The target is a bacterial DUF3168 domain-containing protein.

Target sequence: MQNFEKGVIQALKDVSINTQKYFGEFADPQKLDIDLNKTPIVFLDYTGSAPIGRIKENHEFYLYIAHLSYSNNETNRSNKHYELYDLFSDIKKALNLKSFDNSEPIKWEKKQKIFDAVTQKGYLTVFTQVFTAEI

Starting minibinder sequence: HRRRRRRRRRRRALRRARREARALLRRFRRVSRRLSPENRERFERAFEKVVLNYAILLARENRAPGGPSRRSERTKRRLLEQMREIIDEARSQ

Predicted starting complex, target first:
């Protein structure tokens, strides 16, 4: 599992998407040392598995995708939509139907917006993207 | 029928959690306008970090089949309190 996750993270880094493993610590927000200036940023979270038969399991992963659109700059207004859509497209292109550490090809699942808000730097959105892999 | 009620409660809870953070963001924006450029940068960085951590927590909670845990609720409350503390400290500048 560790090598699979490293492969996924590296695939996103190879296309210049800031990506790290989500360690699941909620008690101390300083352990998620993230900065809006470094968006977009992606976190990979392993959420569980289910048996497919006697040998294989279908493993479920979440990507938490944080994106900042600079709404106060005219040069960025028309590009906000395209940058976000391009981000989603680039993530899918890098991972969907790919194999890591001898897995079956990744299966692309549901995406959902979880949070959005106007901040001092622009419009922040956070999405989840689910994918699965048989291993 | 039981799954539909659970989904509705989850969506309402998520909307409430978003509103709380958005309200604090609005308050912070009003307070930050009065800060010196140096203080504004410092407080903005601190506040934005807490907001983003809160947003990631909401994303993780939304996947949980049984809903938020007691630990998750405590962390969420702590992050909101940190936002309030940053606002209060900025006001005292």
């Amino acid at each position: 599992m560790q090598n699979f996750e490293k492969g996924v993270i590296q695939a996103l880094k190879d296309v210049s998407i800031n990506t790290q493993k989500y360690f699941g610590e909620f008690a101390d927000p300083q352990k998620l040392d993230i900065d809006l200036n470094k968006t977009p940023i992606v976190f990979l979270d392993y959420t569980g598995s289910a048996p497919i038969g006697r040998i294989k399991e279908n493993h479920e992963f979440y990507l938490y995708i944080a994106h900042l659109s600079y709404s106060n700059n005219e040069t960025n207004r028309s590009n906000k939509h395209y940058e976000l859509y391009d981000l989603f497209s680039d993530i899918k292109k890098a991972l969907n139907l790919k194999s890591f550490d001898n897995s079956e090809p990744i299966k692309w699942e549901k995406k959902q917006k979880i949070f959005d808000a106007v901040t001092q730097k622009g419009y922040l959105t956070v999405f989840t993207q689910v994918f699965t892999a048989e291993i | 029928h039981r799954r539909r009620r659970r989904r509705r409660r989850r969506r309402r809870a998520l909307r409430r959690a978003r509103r709380e953070a958005r309200a604090l963001l609005r308050r912070f924006r009003r307070v930050s306008r009065r800060l010196s450029p140096e203080n504004r940068e410092r407080f903005e960085r601190a506040f934005e970090k807490v907001v983003l951590n809160y947003a990631i927590l909401l994303a993780r909670e939304n996947r949980a089949p049984g809903g938020p845990s007691r630990r998750s609720e405590r962390t969420k409350r702590r992050l909101l309190e940190q936002m309030r503390e940053i606002i209060d400290e900025a006001r005292s500048q």

All structures and binding outcomes here are computed predictions, not measurements.

## Step 1

Judged against the starting design, mutating binder leucine 14 to asparagine, arginine 18 to lysine and leucine 79 to phenylalanine greatly diminishes predicted binding. In helix 1, Lys18 keeps the hydrogen bond to the backbone of target Ile114 but loses the packing against Phe115, and position 14 gives up a faint contact with Ile114. Phe79, in helix 3, meets target Pro29 as leucine did. Poorer cover of the hydrophobic Ile114 and Phe115 may explain the loss. The starting design remains the incumbent, the best design so far.

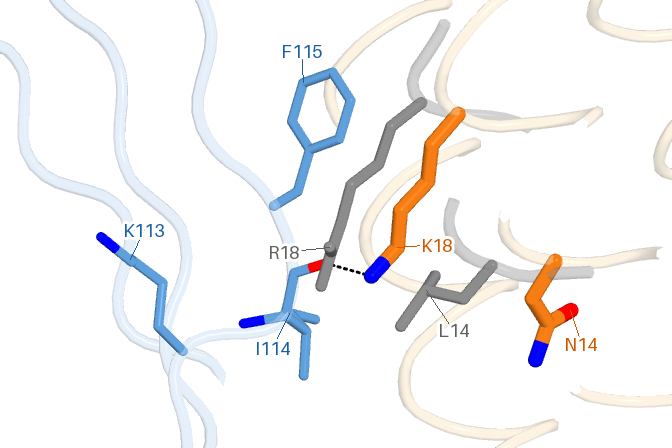
Arginine 18 to lysine and leucine 14 to asparagine, with old side chains gray, new ones orange, and target Lys113, Ile114 and Phe115 blue. In every panel, a dashed line is a polar contact in that particular model; the discussion ignores those that don't recur across predictions.

## Step 2

Following mutation of leucine 25 to tryptophan, glutamate 44 to aspartate and asparagine 53 to glycine, predicted binding is essentially unaltered. The large Trp25 ring retains target Thr119, adds Phe115, Ala117 and Leu124, and hydrogen bonds to Gln120, as does binder Asp44. In helix 2, however, Gly53 loses asparagine's hydrogen bond to the backbone of target Pro29. Gains and losses may cancel, and the incumbent stays.

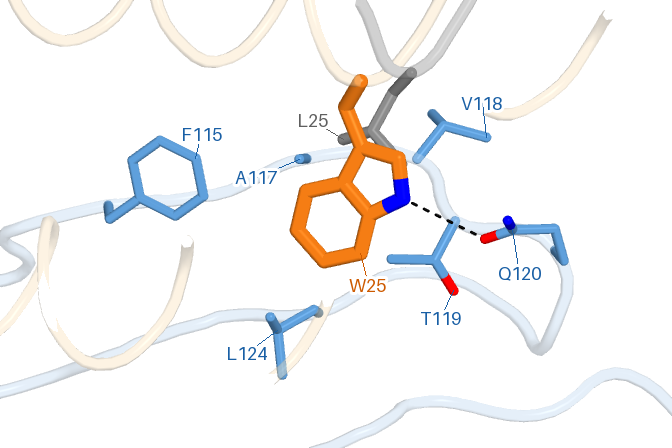
Leucine 25 to tryptophan, with target Phe115, Ala117, Thr119, Gln120 and Leu124.

## Step 3

Between the incumbent and a variant changing glutamate 44 to alanine, leucine 52 to phenylalanine and leucine 58 to lysine, the better predicted binder is the incumbent, by far. In helix 2, Phe52 trades target Leu36 and Leu124 for Leu32, Phe43 and Val126, while Ala44 hardly reaches target Gln120. Binder positions 58, 18 and 21 all lose target Phe115, suggesting that a charge suits this aromatic patch less well than leucine.

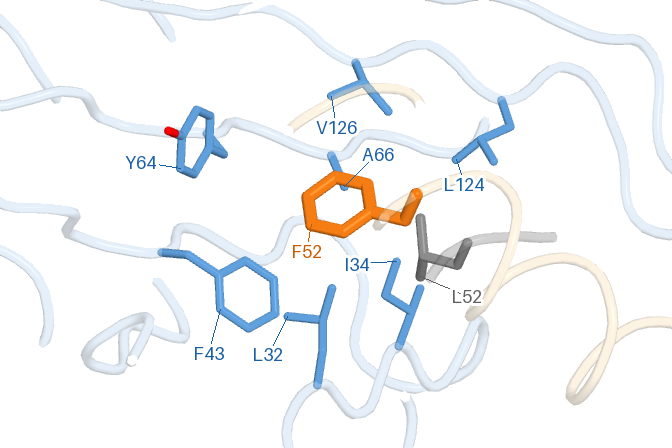
Leucine 52 to phenylalanine, with target Leu32, Ile34, Phe43, Leu124 and Val126.

## Step 4

The mutations evaluated are serine 32 to asparagine, lysine 49 to aspartate and glutamine 82 to methionine, and the result is a much looser predicted binder. The original residues lie by target Gln120, Gln30 and Pro29, respectively. The variant cannot be placed reliably, so its contacts offer no explanation, although the charge reversal at position 49 is a candidate.

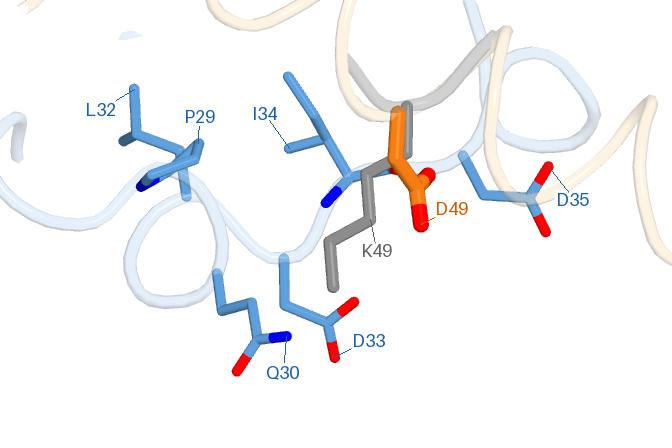
Lysine 49 to aspartate, overlaid on the incumbent's pose near target Gln30 and Asp33.

## Step 5

With isoleucine 56 changed to leucine, arginine 60 to valine and arginine 78 to glutamine, the design is expected to bind far worse. In the incumbent, Ile56 rests against target Tyr22, Phe43 and Tyr64, Arg60 forms a salt bridge with target Asp45, and Arg78 skims the target around Asp28. No dependable complex emerges for the variant, leaving the responsible mutation unknown.

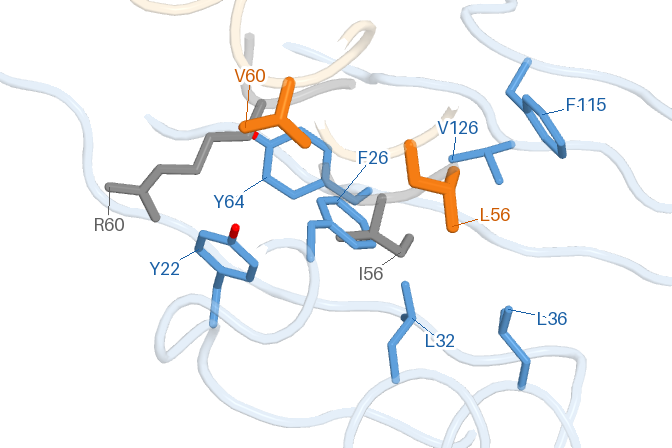
Isoleucine 56 to leucine and arginine 60 to valine, with target Tyr22, Phe26 and Tyr64.

## Step 6

For asparagine 53 to arginine, arginine 63 to histidine and glutamine 82 to leucine, predicted affinity shows a large decline. Arg63, in helix 2, pairs with target Asp45, hydrogen bonds to Tyr64 and lies along Thr47 and Tyr62. The shorter histidine exchanges all of these for target Glu60 and Val130. Arg53 moves from target Pro29 and Leu32 to Phe26 and Ala27, and Leu82 makes no lasting contact. The lost polar interactions plausibly contribute.

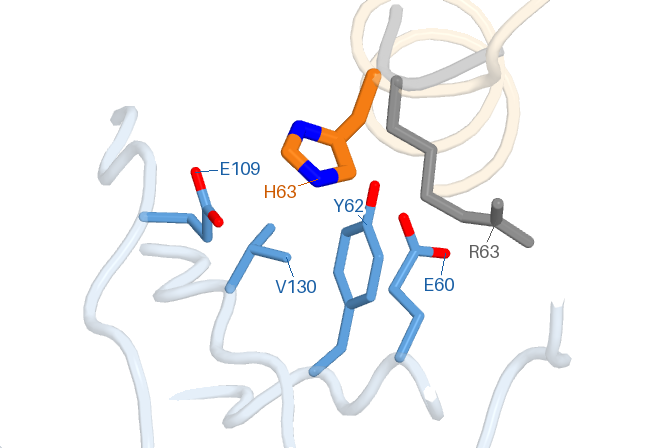
Arginine 63 to histidine near target Glu60, Tyr62 and Val130, with the incumbent overlaid on the new pose.

## Step 7

Relative to the incumbent, mutating arginine 18 to tryptophan, leucine 57 to phenylalanine and arginine 63 to glutamine diminishes predicted binding. Trp18 preserves the backbone bond to target Ile114, and Phe57 gains target Phe26. Neutral Gln63 still lies against target Thr47 and Tyr62 but loses Asp45 and Tyr64. The added aromatic packing apparently does not compensate.

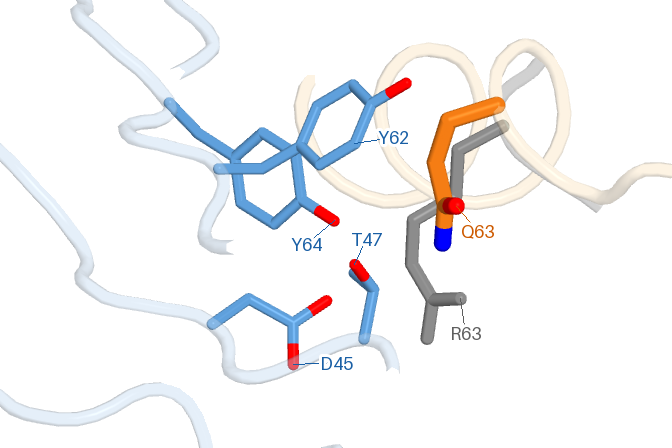
Arginine 63 to glutamine, with target Asp45, Thr47, Tyr62 and Tyr64.

## Step 8

Following mutation of arginine 22 to asparagine, glutamate 48 to valine and arginine 60 to valine, predicted binding is enhanced. The mutations remove salt bridges to target Asp116, Lys121 and Asp45, respectively, and Asn22 only grazes target Ala117. In helix 2, however, Val48 fits against target Leu36, Thr119 and Lys121, Val60 retains target Tyr22 and Tyr64, and binder Glu41 takes over the Lys121 bridge.

Compact nonpolar side chains may suit these surfaces because they cost less to remove from water than charged ones. Val60 also appears in step 5, so that loss more likely involves its companion mutations. This variant becomes the incumbent.

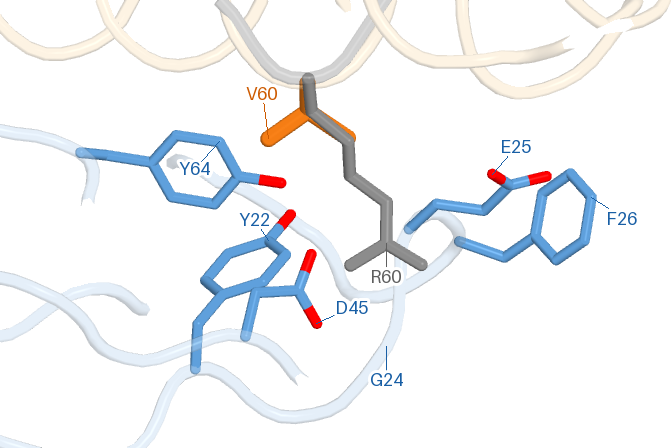
Arginine 60 to valine, with target Tyr22, Asp45 and Tyr64.

## Step 9

Of the new incumbent and a variant changing glutamate 41 to isoleucine, arginine 63 to leucine and leucine 79 to valine, the incumbent is predicted to bind far better. Ile41 cannot pair with target Lys121, and Leu63 touches target Tyr62 and Thr128 without bonding to Asp45 or Tyr64. Position 79 shifts from target Gln30 to Pro29. Removing both charged partners is the likely cost.

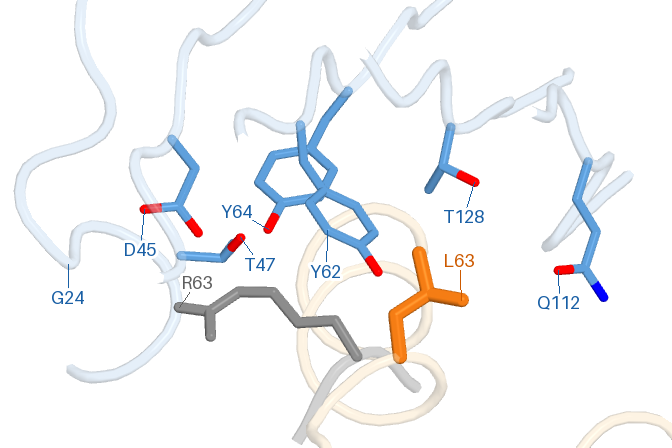
Arginine 63 to leucine, with target Asp45, Tyr62, Tyr64 and Thr128.

## Step 10

This step evaluates valine 48 to alanine, asparagine 62 to isoleucine and arginine 78 to glutamine, giving a much looser modelled binder. The smaller Ala48 keeps target Leu36 but loses Thr119 and Lys121. Ile62 stays against target Ile114 without asparagine's hydrogen bond to Gln112, and Gln78 loses arginine's bond to target Gln30. Reduced packing and lost hydrogen bonds are both possible causes.

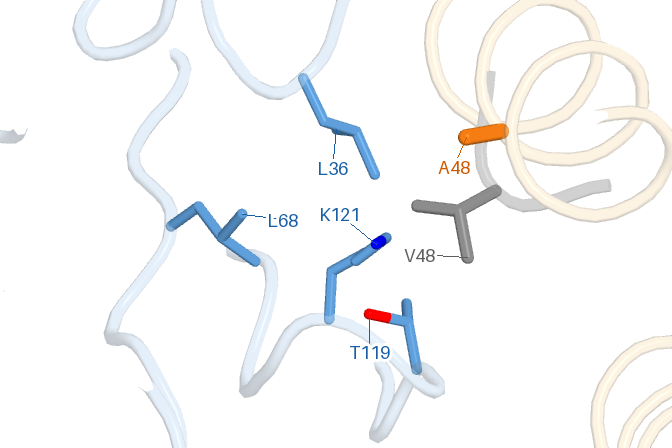
Valine 48 to alanine, with target Leu36, Thr119 and Lys121.

## Step 11

Carrying leucine 52 to phenylalanine, leucine 57 to isoleucine and alanine 59 to methionine, the design is predicted to bind far worse. Phe52 exchanges target Leu124 for Phe43, Ile57 moves from target Pro29 to Phe26, and Met59 adds target Thr128. Meanwhile, binder Ile56 loses target Leu32 and Phe43, and Val60 loses target Tyr22. Extra bulk may keep helix 2 from seating closely.

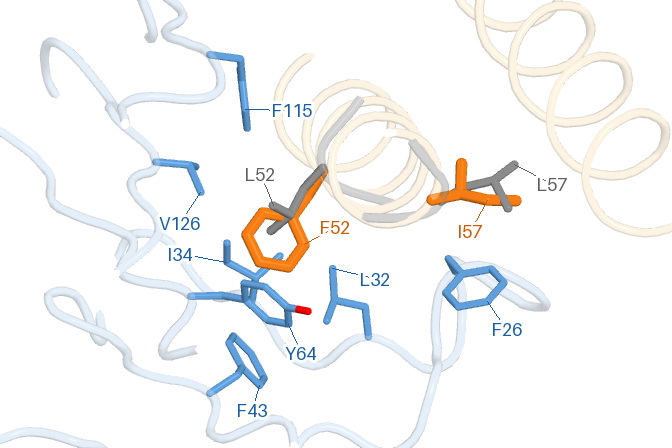
Leucine 52 to phenylalanine and leucine 57 to isoleucine near target Phe26, Ile34 and Phe43, with the incumbent overlaid on the new pose.

## Step 12

For arginine 29 to lysine, lysine 49 to serine and alanine 59 to lysine, computed affinity falls sharply. Lys29 loses a hydrogen bond to the backbone of target Val118, and position 49 remains marginal. Lys59 leaves alanine's site on target Tyr64 and Ile114 for Tyr62, Thr128 and Gln112. The binder shifts, and helix 1 loses packing against target Phe115 and Thr119, perhaps because a long, charged residue cannot fit where alanine sits.

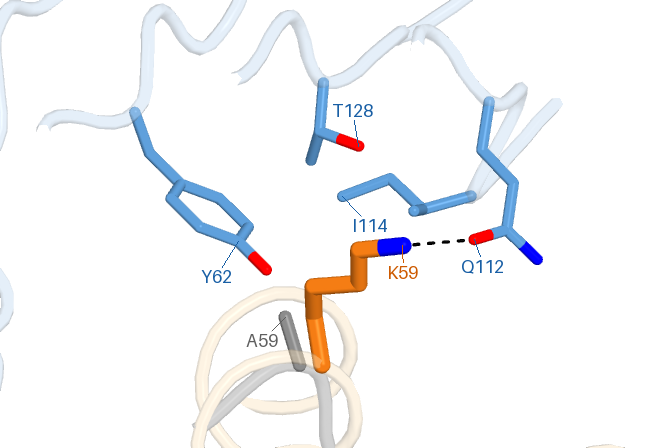
Alanine 59 to lysine near target Tyr62, Gln112 and Thr128, with the incumbent overlaid on the new pose.

## Step 13

Judged against the incumbent, mutating leucine 14 to valine, alanine 59 to serine and arginine 63 to alanine greatly weakens predicted binding. The incumbent's Leu14 and Ala59 both contact target Ile114, but the variant has no reliable placement for comparison. Alanine cannot replace arginine's salt bridge to target Asp45, and serine would bring a hydroxyl into a largely nonpolar site. Either could contribute.

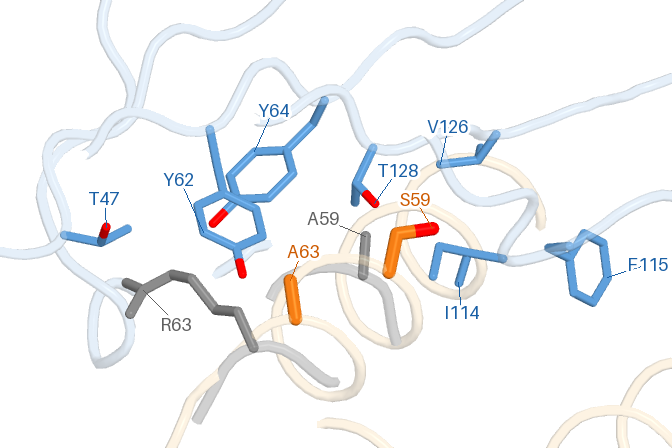
Arginine 63 to alanine and alanine 59 to serine, overlaid on the incumbent's pose near target Tyr62, Tyr64 and Ile114.

## Step 14

After mutation of arginine 45 to valine, asparagine 62 to serine and arginine 78 to threonine, predicted binding is enhanced. The mutated residues' own contacts do not explain this: position 45 stays peripheral, while Ser62 and Thr78 give up hydrogen bonds to target Gln112 and Gln30. The benefit may be indirect, as binder Arg18 and Thr75 gain bonds to the backbones of target Lys113 and Ala27, and Ile56 trades target Leu32 and Phe43 for Ala66.

Step 10 also loses the Gln112 and Gln30 bonds, so its decline more plausibly reflects the small Ala48 or the bulky Ile62. The present variant becomes the incumbent.

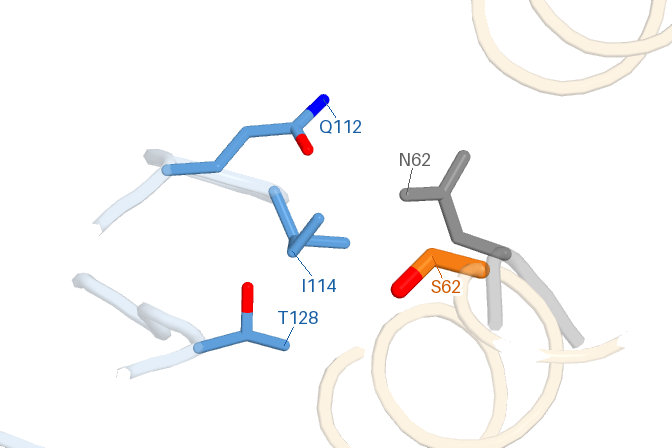
Asparagine 62 to serine, with target Gln112, Ile114 and Thr128.

## Step 15

Between this incumbent and a variant changing leucine 52 to isoleucine, alanine 55 to lysine and arginine 63 to valine, the prediction strongly favors the incumbent. There, Leu52 contacts target Ile34 and Leu124, and Ala55 tucks against target Phe115 and Val126. The variant's placement is uncertain, but lysine would probably crowd this hydrophobic site, and Val63 cannot pair with target Asp45.

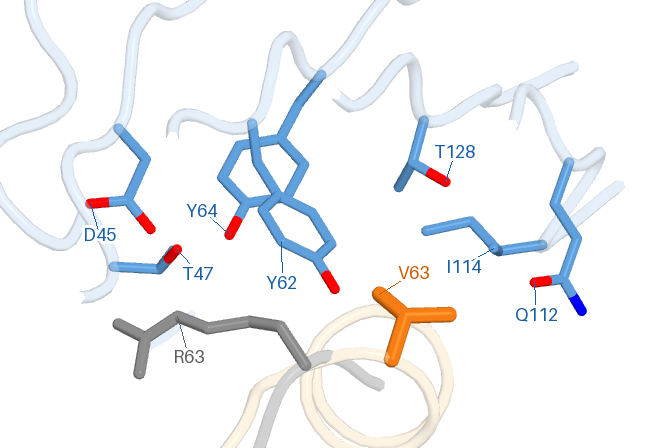
Arginine 63 to valine, with target Asp45, Tyr62 and Tyr64.

## Step 16

Under evaluation are leucine 14 to serine, valine 45 to glycine and arginine 63 to leucine, which yield a far looser predicted binder. No trustworthy bound structure results. Leu14 and Val45 only brush the target in the incumbent, which points toward the loss of Arg63's polar interactions, although glycine could also destabilize helix 2.

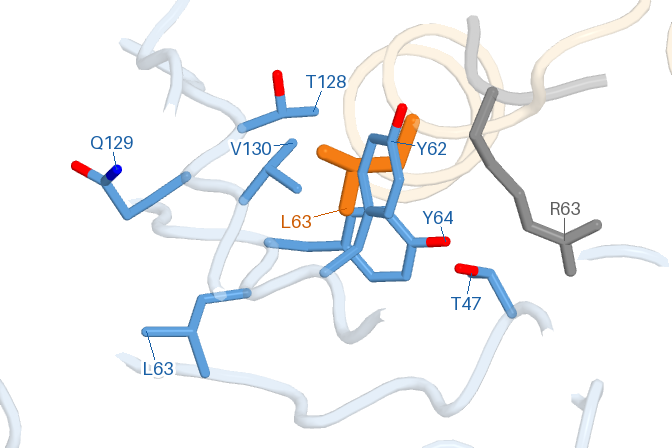
Arginine 63 to leucine, overlaid on the incumbent's pose near target Thr47, Tyr62 and Tyr64.

## Step 17

With leucine 25 changed to phenylalanine, glutamate 41 to alanine and valine 45 to leucine, the design is expected to bind much worse. Phe25 contacts target Ala117 instead of Thr119, Ala41 loses the salt bridge to target Lys121, and Leu45 stays marginal. The binder shifts, and Arg18 releases target Lys113, Ile114 and Phe115. The missing charge pair or the larger ring may drive this displacement.

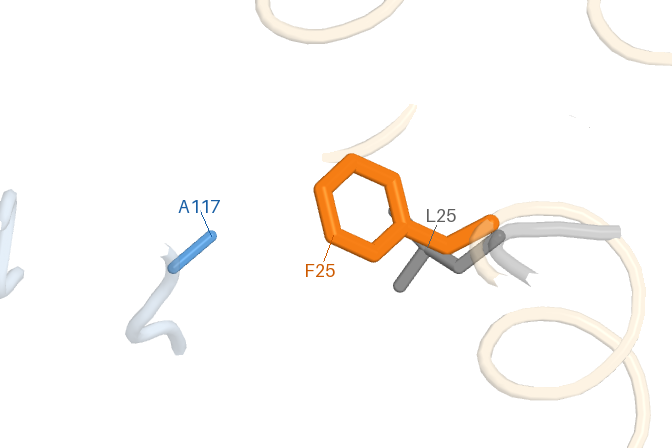
Leucine 25 to phenylalanine near target Ala117, with the incumbent overlaid on the new pose.

## Step 18

For leucine 14 to tyrosine, leucine 52 to phenylalanine and alanine 59 to proline, predicted affinity declines steeply. Tyr14 scarcely engages, Phe52 reaches further hydrophobic target residues but loses Leu124, and Pro59 loses target Tyr64. The binder again shifts, breaking Arg18's bonds to the target backbone. Proline may distort helix 2, and phenylalanine may be too large despite its added contacts.

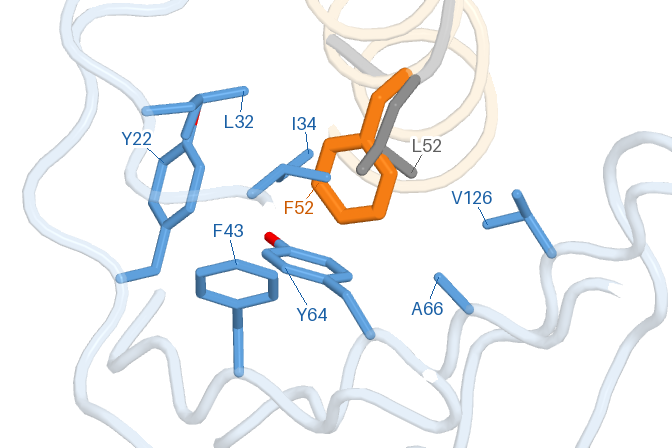
Leucine 52 to phenylalanine near target Leu32, Ile34, Phe43 and Tyr64, with the incumbent overlaid on the new pose.

## Resulting design

The step 14 variant is the best overall, with a confidently modelled interface and better predicted binding than the start. It carries arginine 22 to asparagine, arginine 45 to valine, glutamate 48 to valine, arginine 60 to valine, asparagine 62 to serine and arginine 78 to threonine.

Final sequence: HRRRRRRRRRRRALRRARREANALLRRFRRVSRRLSPENRERFEVAFVKVVLNYAILLAVESRAPGGPSRRSERTKRTLLEQMREIIDEARSQ

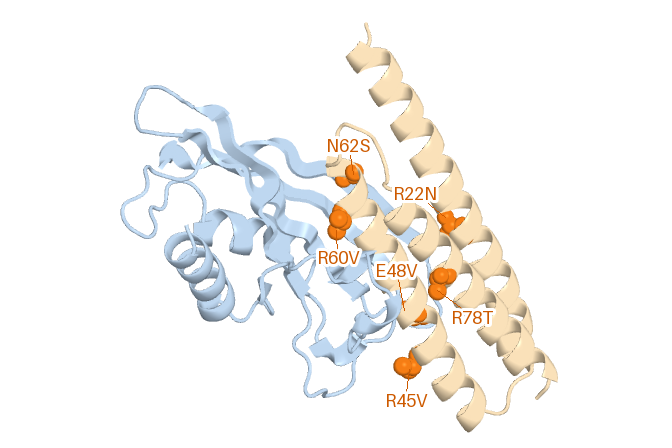
The final complex, with the target pale blue, the binder pale orange and side chains that differ from the start as orange spheres.

Because mutations come in groups, preferences at single positions are inferences. The predictions favor a helix 2 face of small to medium nonpolar residues: Val48 against target Leu36 and Thr119, Leu52 against Ile34 and Leu124, Ile56 against Phe26 and Ala66, and Val60 against Tyr22 and Tyr64. Alanines at binder positions 55 and 59 appear to allow a close approach to target Phe115 and Ile114.

Around this core, the predictions favor a few well-placed charged residues: binder Arg63 for target Asp45 and Tyr64, binder Glu41 for target Lys121, and binder Arg18 for the target backbone at Lys113 and Ile114. The starting charges at binder positions 22, 45, 48, 60 and 78 appear dispensable.

The predictions argue against replacing binder Arg63 or Ala59, since every variant that does so fares worse. The same holds for Leu14, although its light contact offers little explanation. They also disfavor phenylalanine at position 52 and lysine within the nonpolar face at 55, 58 or 59. On this target, the predictions favor close fit over added bulk.